The target was a carbonic anhydrase from Chaetothyriales fungi, a member of the enzyme family that interconverts carbon dioxide and bicarbonate. The site lay mostly near its N-terminus, where a proline-rich loop connects two helices.

Target sequence: MAASAAKDSSRIDQLLKANSVFAQTWPTPPTMVQMRAASEGGILVLTCMDPRVVPEQFFPNARIAVFRNAGGRYSPDVVRTAATLRKLMGDKPGAVTTVIVVHHTDCGMTHLTNKEIQDDIVAKFPAEAETAKAINFGCFTGEDLVKSIKEDVEALKAEEILKGIEIVGFALDTVTGLLSAV

The starting design was a 93-residue minibinder: MSEEQFEIFENNLKRLDMHLDIAEKVVENTDDFELAKETVKDFKKRMKKIYRVFLKTEGDDVKILLYKLYLIKKKYEKMKKEKFKKKFKKYLN

Modelled complex:
Amino acid sequence: MAASAAKDSSRIDQLLKANSVFAQTWPTPPTMVQMRAASEGGILVLTCMDPRVVPEQFFPNARIAVFRNAGGRYSPDVVRTAATLRKLMGDKPGAVTTVIVVHHTDCGMTHLTNKEIQDDIVAKFPAEAETAKAINFGCFTGEDLVKSIKEDVEALKAEEILKGIEIVGFALDTVTGLLSAV
Amino acid sequence: MSEEQFEIFENNLKRLDMHLDIAEKVVENTDDFELAKETVKDFKKRMKKIYRVFLKTEGDDVKILLYKLYLIKKKYEKMKKEKFKKKFKKYLN
């Protein structure tokens, strides 16, 4: 047997214990009706799932929505999400919706290739080889960081249903925490 | 209190301060008195909940948190007097 069952083997129980302390002073957030009334246009940050990349920290004091995936990469679901945010938080004259693409140095997607992930899936699930090979996991090399941001910004700009949404890109230096415009 | 608990409570106060900014924007942006009234009332309830937890919390370091909450309370009272009561004067006695 590994550790004692209740404490050492249950990561979920440990997360819930930390949550109970957190909730003691949790300020009940505004309702969605209140959030919508306060909004002058939503900001959606598309960025990496990496726990070192925390948009609420590098955009302090900003009201942002966050979309995280592996690499902070464009997908059709980002389009669905951005269009939803525009209607949800920007349904007012003069409101401006913005999408901010942030990719970062030392991203996990620079430590893997699409082929490596595909081969791992095929090794585990041989019957799914065609499915695995059809997926673009969005891996890129470290030299292509700026290129990866530009690709995703351009993919979002190419979406007709996002016309009128401001779309910009930044590179986050994971070591310094500084953003650079792309 | 523990360093971890202090950090959690302090971060929740920062979140409360952000909620005050949202409440202010609701008051500024809406002509709906009931929405504005509910927003102001809800924020007061949030402050009271946190205050009650701080009163039950042992340690000299809770005094730092009480002071930060007091600053938020002053911002709230200013927003309520200068924006909410002023804008919705015709609905108030």

All structures and outcomes described here were predicted by a model, and none was measured in an experiment.

The binder's first helix ran the length of the site. Its Q5, I8 and F9 gathered around target V21, while N12 hydrogen-bonded to target T25 and the F22 backbone. Binder R15, L16, H19 and I22 followed the target loop from W26 to P30, and binder K25, V26 and N29 reached the region around target A38. The second binder helix lay alongside, touching the same loop and target Q24, T25, V33 and Q34.

The first variant, L16V+L35V, was less likely to bind than the starting design, by the model. Binder V16 still touched target P27, but V35 lost leucine's contact with target V33. Hydrogen bonds from binder R46 and K49 to the backbone of target P29 and W26 also disappeared. Valine is shorter than leucine and less comfortable in a helix, so either change could have been responsible. Neither was kept.

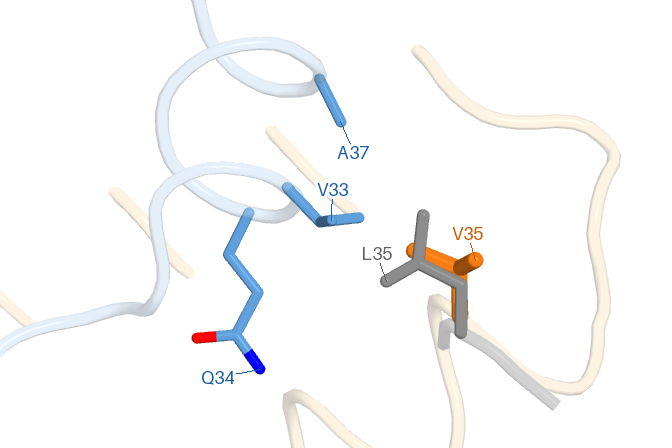
Binder change L35V beside target V33, Q34 and A37, with the old side chain in gray, the new one in orange and target residues in blue. Only one of the repeated predictions is pictured each time, with dashes for its possible hydrogen bonds; the text goes by what most predictions agree on, which may be fewer bonds.

E38R left the predicted likelihood of binding about the same. Both glutamate and arginine only grazed target Q34, which probably explained why reversing the charge mattered so little. The starting design stayed in place.

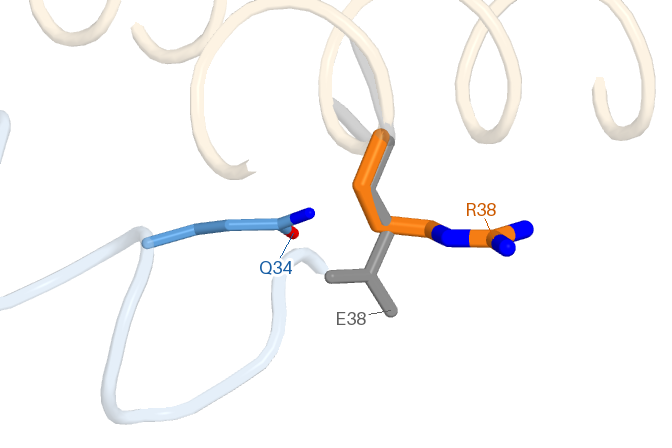
Binder change E38R beside target Q34.

With I22D+T39R, the model rated binding far less likely, and the pair was dropped. Binder I22 had rested against target P30, M35 and R63. Aspartate formed a salt bridge with that arginine but gave up the proline and methionine. Binder R39 lay against target P30 and Q34 without threonine's hydrogen bond to Q34, and binder D42 lost its bond there too. The new salt bridge apparently could not make up for the lost nonpolar contact, the disrupted hydrogen bonds, or both.

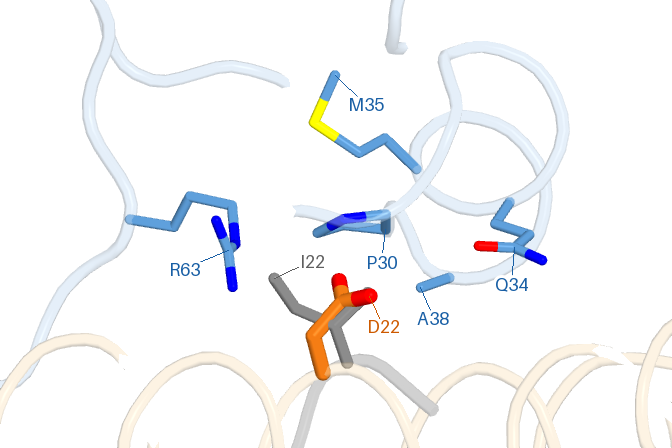
Binder change I22D among target P30, Q34, M35, A38 and R63.

H19N+L35F was, by the model, about as likely to bind as the starting design. Histidine had touched target P27, P29 and P30, whereas asparagine kept P30 and hydrogen-bonded to the P27 backbone. The larger binder F35 extended beyond target V33 to Q34 and A37. The changes may have offset each other or each been neutral, and neither was carried forward.

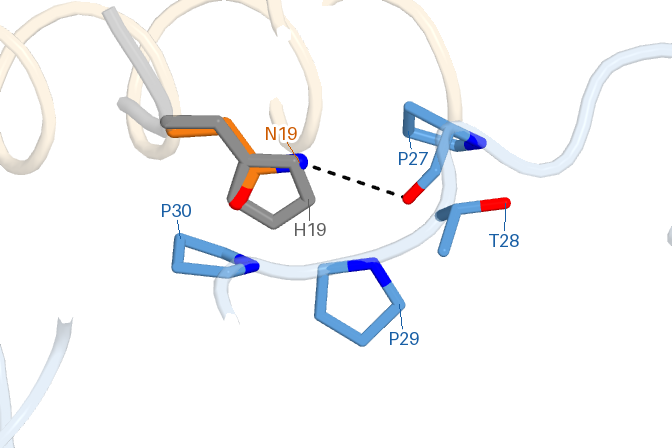
Binder change H19N along target P27, T28, P29 and P30.

I50M made binding more likely in the model and gave the best design so far. Isoleucine had contacted target T25, and methionine reached P27 as well. Its longer, flexible, nonpolar side chain plausibly fitted the proline ring better. The gain came even though binder R15 left target P27 and binder K49 lost its hydrogen bond to the target W26 backbone.

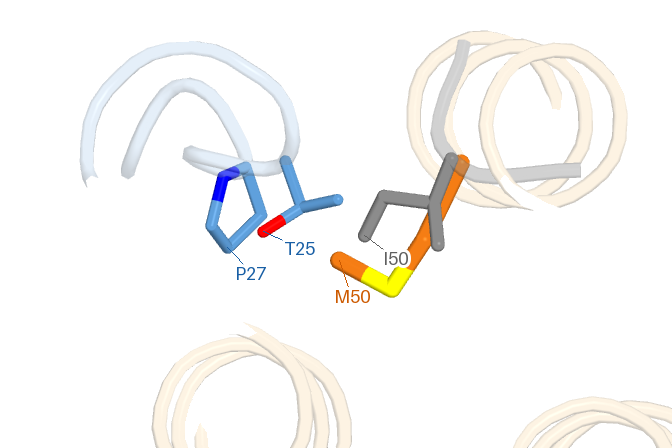
Binder change I50M beside target T25 and P27.

Adding I8W+T39V made the design far less likely to bind, by the model. Binder I8 had sat against target V21 and F22, and binder T39 had hydrogen-bonded to target Q34. The model could not place this variant reliably, so there were no new contacts to interpret. Tryptophan may have been too bulky, and valine lacks threonine's hydroxyl, but both explanations remained guesses. The pair was discarded.

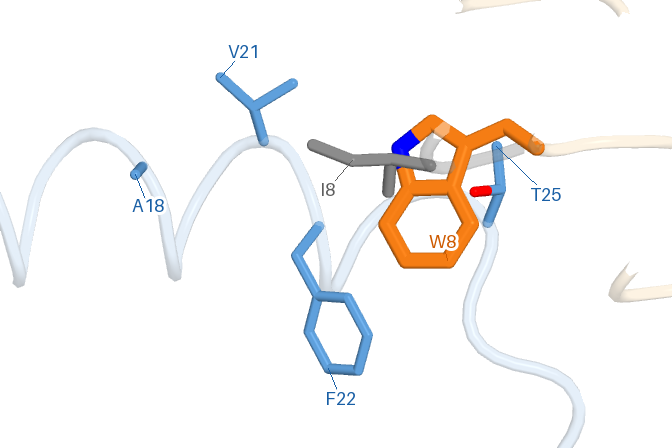
Binder change I8W near target A18, V21, F22 and T25.

N12L+I22V lowered the modelled likelihood of binding and was also set aside. Leucine still touched target T25 and P27, but its side chain could not replace asparagine's hydrogen bonds to T25 and the F22 backbone. Binder Q5 and I8 also lost their hold on that target helix. Binder V22 kept isoleucine's partners and added target A38. This pointed to binder N12 as an anchor, although its change was never tested alone.

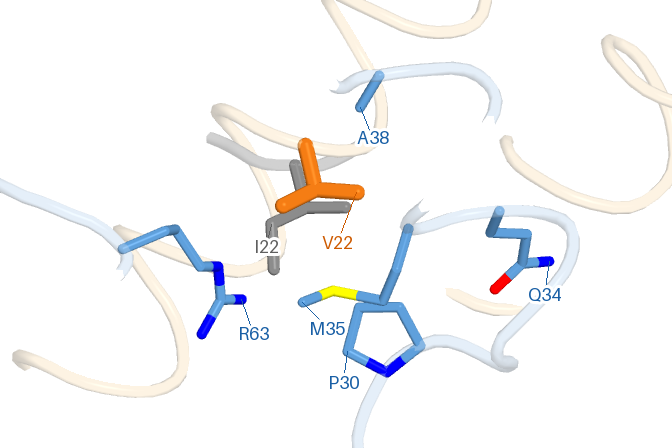
Binder change I22V among target P30, Q34, M35, A38 and R63.

The model judged H19Y+R46Q more likely to bind, and both changes joined I50M in the best design so far. Tyrosine covered the same prolines as histidine and added target T28. Aromatic faces stack well against proline rings, which may have suited this loop. Binder Q46 retained arginine's contacts with target T28 and also hydrogen-bonded to its backbone, while binder R15 and K49 recovered their earlier loop contacts. Either change, or both, could have supplied the gain.

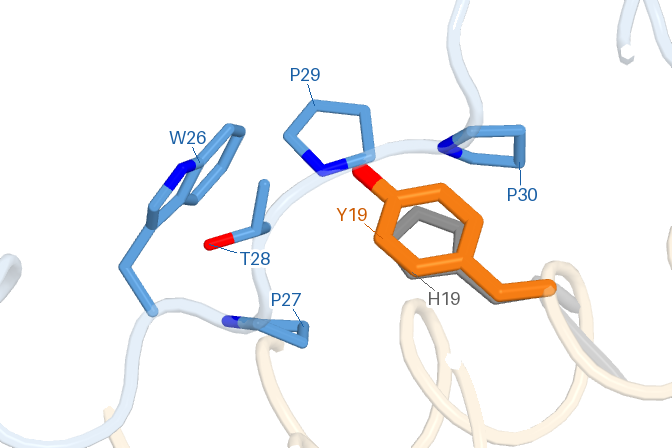
Binder change H19Y along the target loop from W26 to P30.

R15S+V53A raised the predicted likelihood of binding, and both changes were carried forward. Serine touched target W26 and P27 as arginine had, while alanine only skimmed target T25, where valine had rested. Elsewhere, binder F9 gained contact with target V21, and binder N12 with target F22 and W26. However, binder Y19 lost target P27 and T28, and binder L35 lost target V33. Smaller side chains perhaps let the binder settle closer to the target helix before the loop.

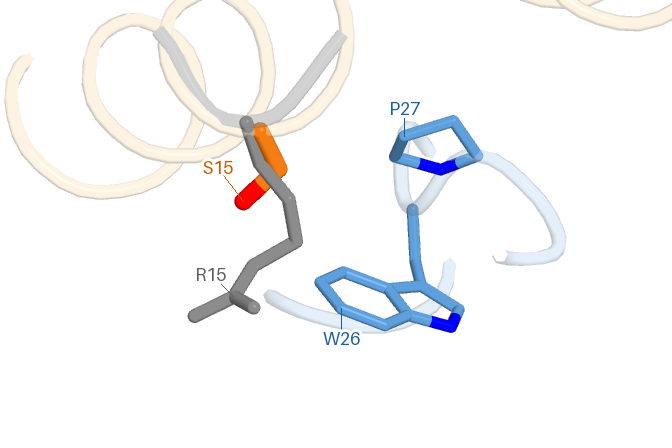
Binder change R15S beside target W26 and P27.

Y19W+N29R made little difference to how likely the design was to bind, by the model, and was not kept. Tryptophan preserved tyrosine's contacts with target P29 and P30 and added a hydrogen bond to the T28 backbone. Binder R29 kept asparagine's bond to the target A38 backbone, lost the one to A37, and formed a salt bridge with target E40. Binder K25 lost its own bridge to that glutamate, so the variant seemed mainly to exchange interactions.

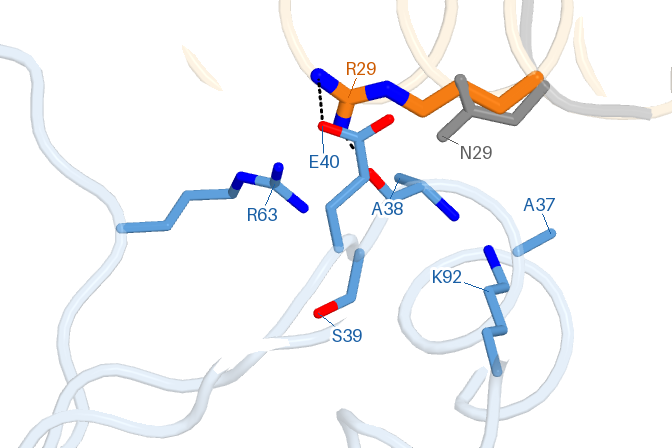
Binder change N29R near target A37, A38, S39, E40, R63 and K92.

V26N was less likely to bind than the best design so far, according to the model, so valine stayed. It had nestled against target Q34, A37 and A38, whereas asparagine offered only a hydrogen bond to the Q34 backbone. Binder N29 lost its bond to target A37, and binder S15 left the loop. This isolated change suggested that the target's alanine methyl groups were better matched by a nonpolar partner than by an amide.

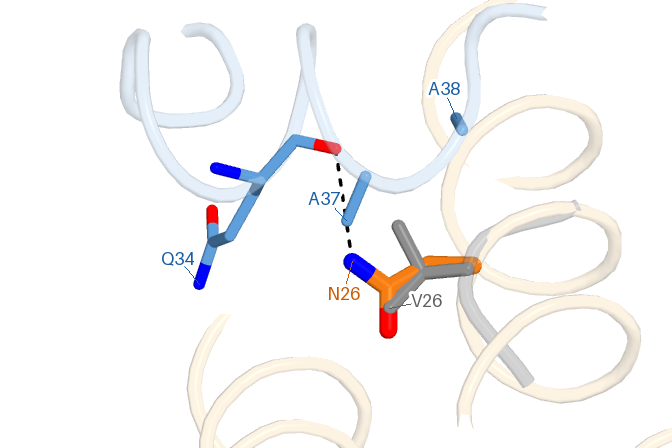
Binder change V26N facing target Q34, A37 and A38.

With E38Q, the computed likelihood of binding was essentially unchanged, and glutamate was retained. Glutamine likewise made only glancing contact with target Q34. Negative, positive and neutral side chains had now fared alike at this peripheral position.

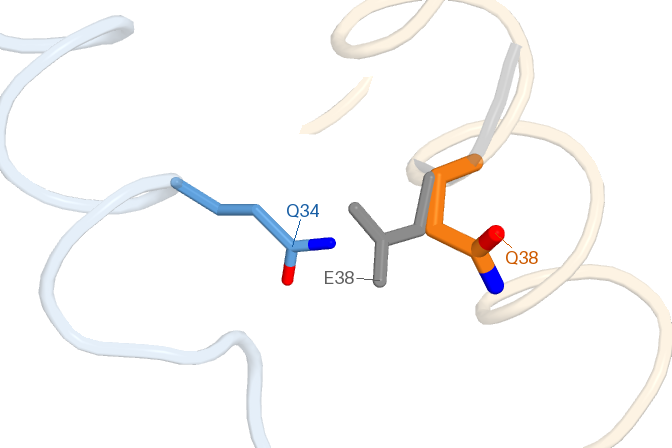
Binder change E38Q beside target Q34.

T39V+F54K came out less likely to bind in the model and was dropped. Valine remained against target Q34 but lacked threonine's hydrogen bond. Lysine did not maintain phenylalanine's contact with target T25. Nearby, binder Q5 and F9 lost target V21, and F9 also lost target Q24. Removing the hydroxyl or the aromatic ring could each have weakened the predicted interface.

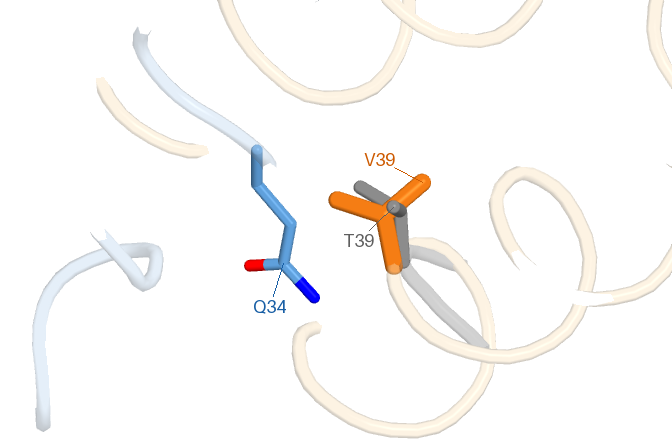
Binder change T39V beside target Q34.

By the model, K25Q+T39Q also reduced the likelihood of binding, leaving the best design so far unchanged. Binder Q25 still touched target A38 but traded the salt bridge with target E40 for a hydrogen bond to target R63. Binder Q39 preserved threonine's interactions with target Q34, while binder S15 lost the loop. The missing charge pair was a plausible cause, though the longer side chain at position 39 may also have shifted the fit.

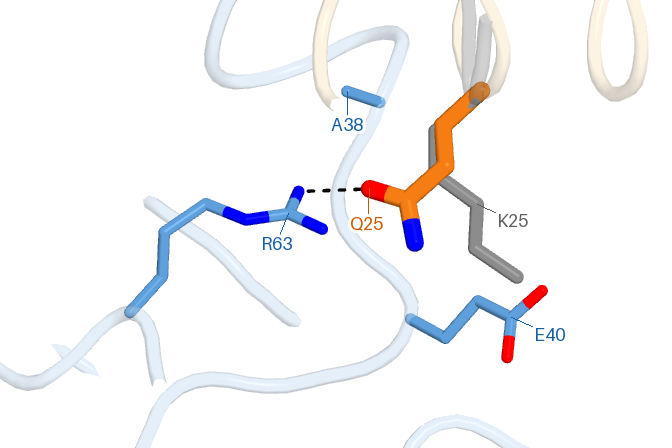
Binder change K25Q near target A38, E40 and R63.

For Y19V+A53M, binding was predicted to be less likely, and neither change was kept. Valine touched target P30 but no longer reached P29. Methionine made fuller contact with target Q24 and T25 than alanine had, yet binder F9 lost target V21, a contact gained with R15S+V53A. Reduced coverage of the prolines, renewed bulk at position 53, or both may have accounted for the decline.

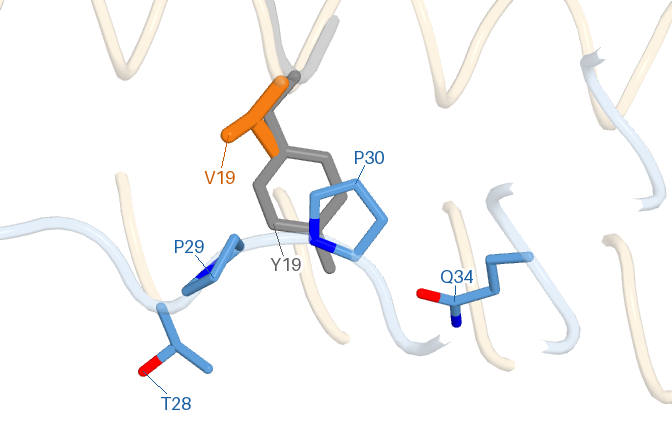
Binder change Y19V near target T28, P29, P30 and Q34.

The best design overall carried R15S+H19Y+R46Q+I50M+V53A and was far more likely to bind than the starting design, by the model, with a confidently predicted interface.

Final sequence: MSEEQFEIFENNLKSLDMYLDIAEKVVENTDDFELAKETVKDFKKQMKKMYRAFLKTEGDDVKILLYKLYLIKKKYEKMKKEKFKKKFKKYLN

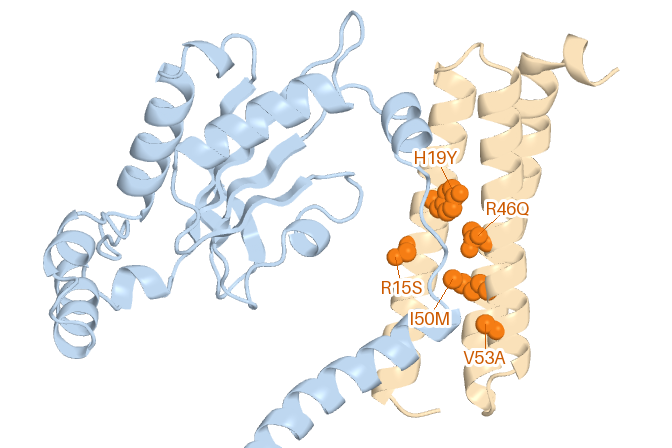
The final complex, with the target in pale blue, the binder in pale orange and the side chains changed by R15S+H19Y+R46Q+I50M+V53A as orange spheres.

Overall, the predictions favored nonpolar coverage of the target's prolines and flanking helices. The clearest evidence, from single changes, supported a flexible methionine at binder position 50 against target P27 and a nonpolar valine at position 26 against target A37 and A38. Paired changes suggested an aromatic ring at binder position 19 over target P29 and P30, an aliphatic side chain at 22 against target P30 and M35, and keeping binder I8 and F54 against the target helix from V21 to T25.

The favored polar contacts, also inferred from pairs, linked binder N12 to target T25 and the F22 backbone, binder Q46 to target T28, binder T39 to target Q34, and binder K25 to target E40. Small residues at binder positions 15 and 53 were favored together, while charge at 38 mattered little. The predictions argued against polar replacements at 22 or 26 and against giving up binder N12 or T39. A new hydrogen bond or salt bridge brought no predicted gain in the variants where it displaced an existing interaction.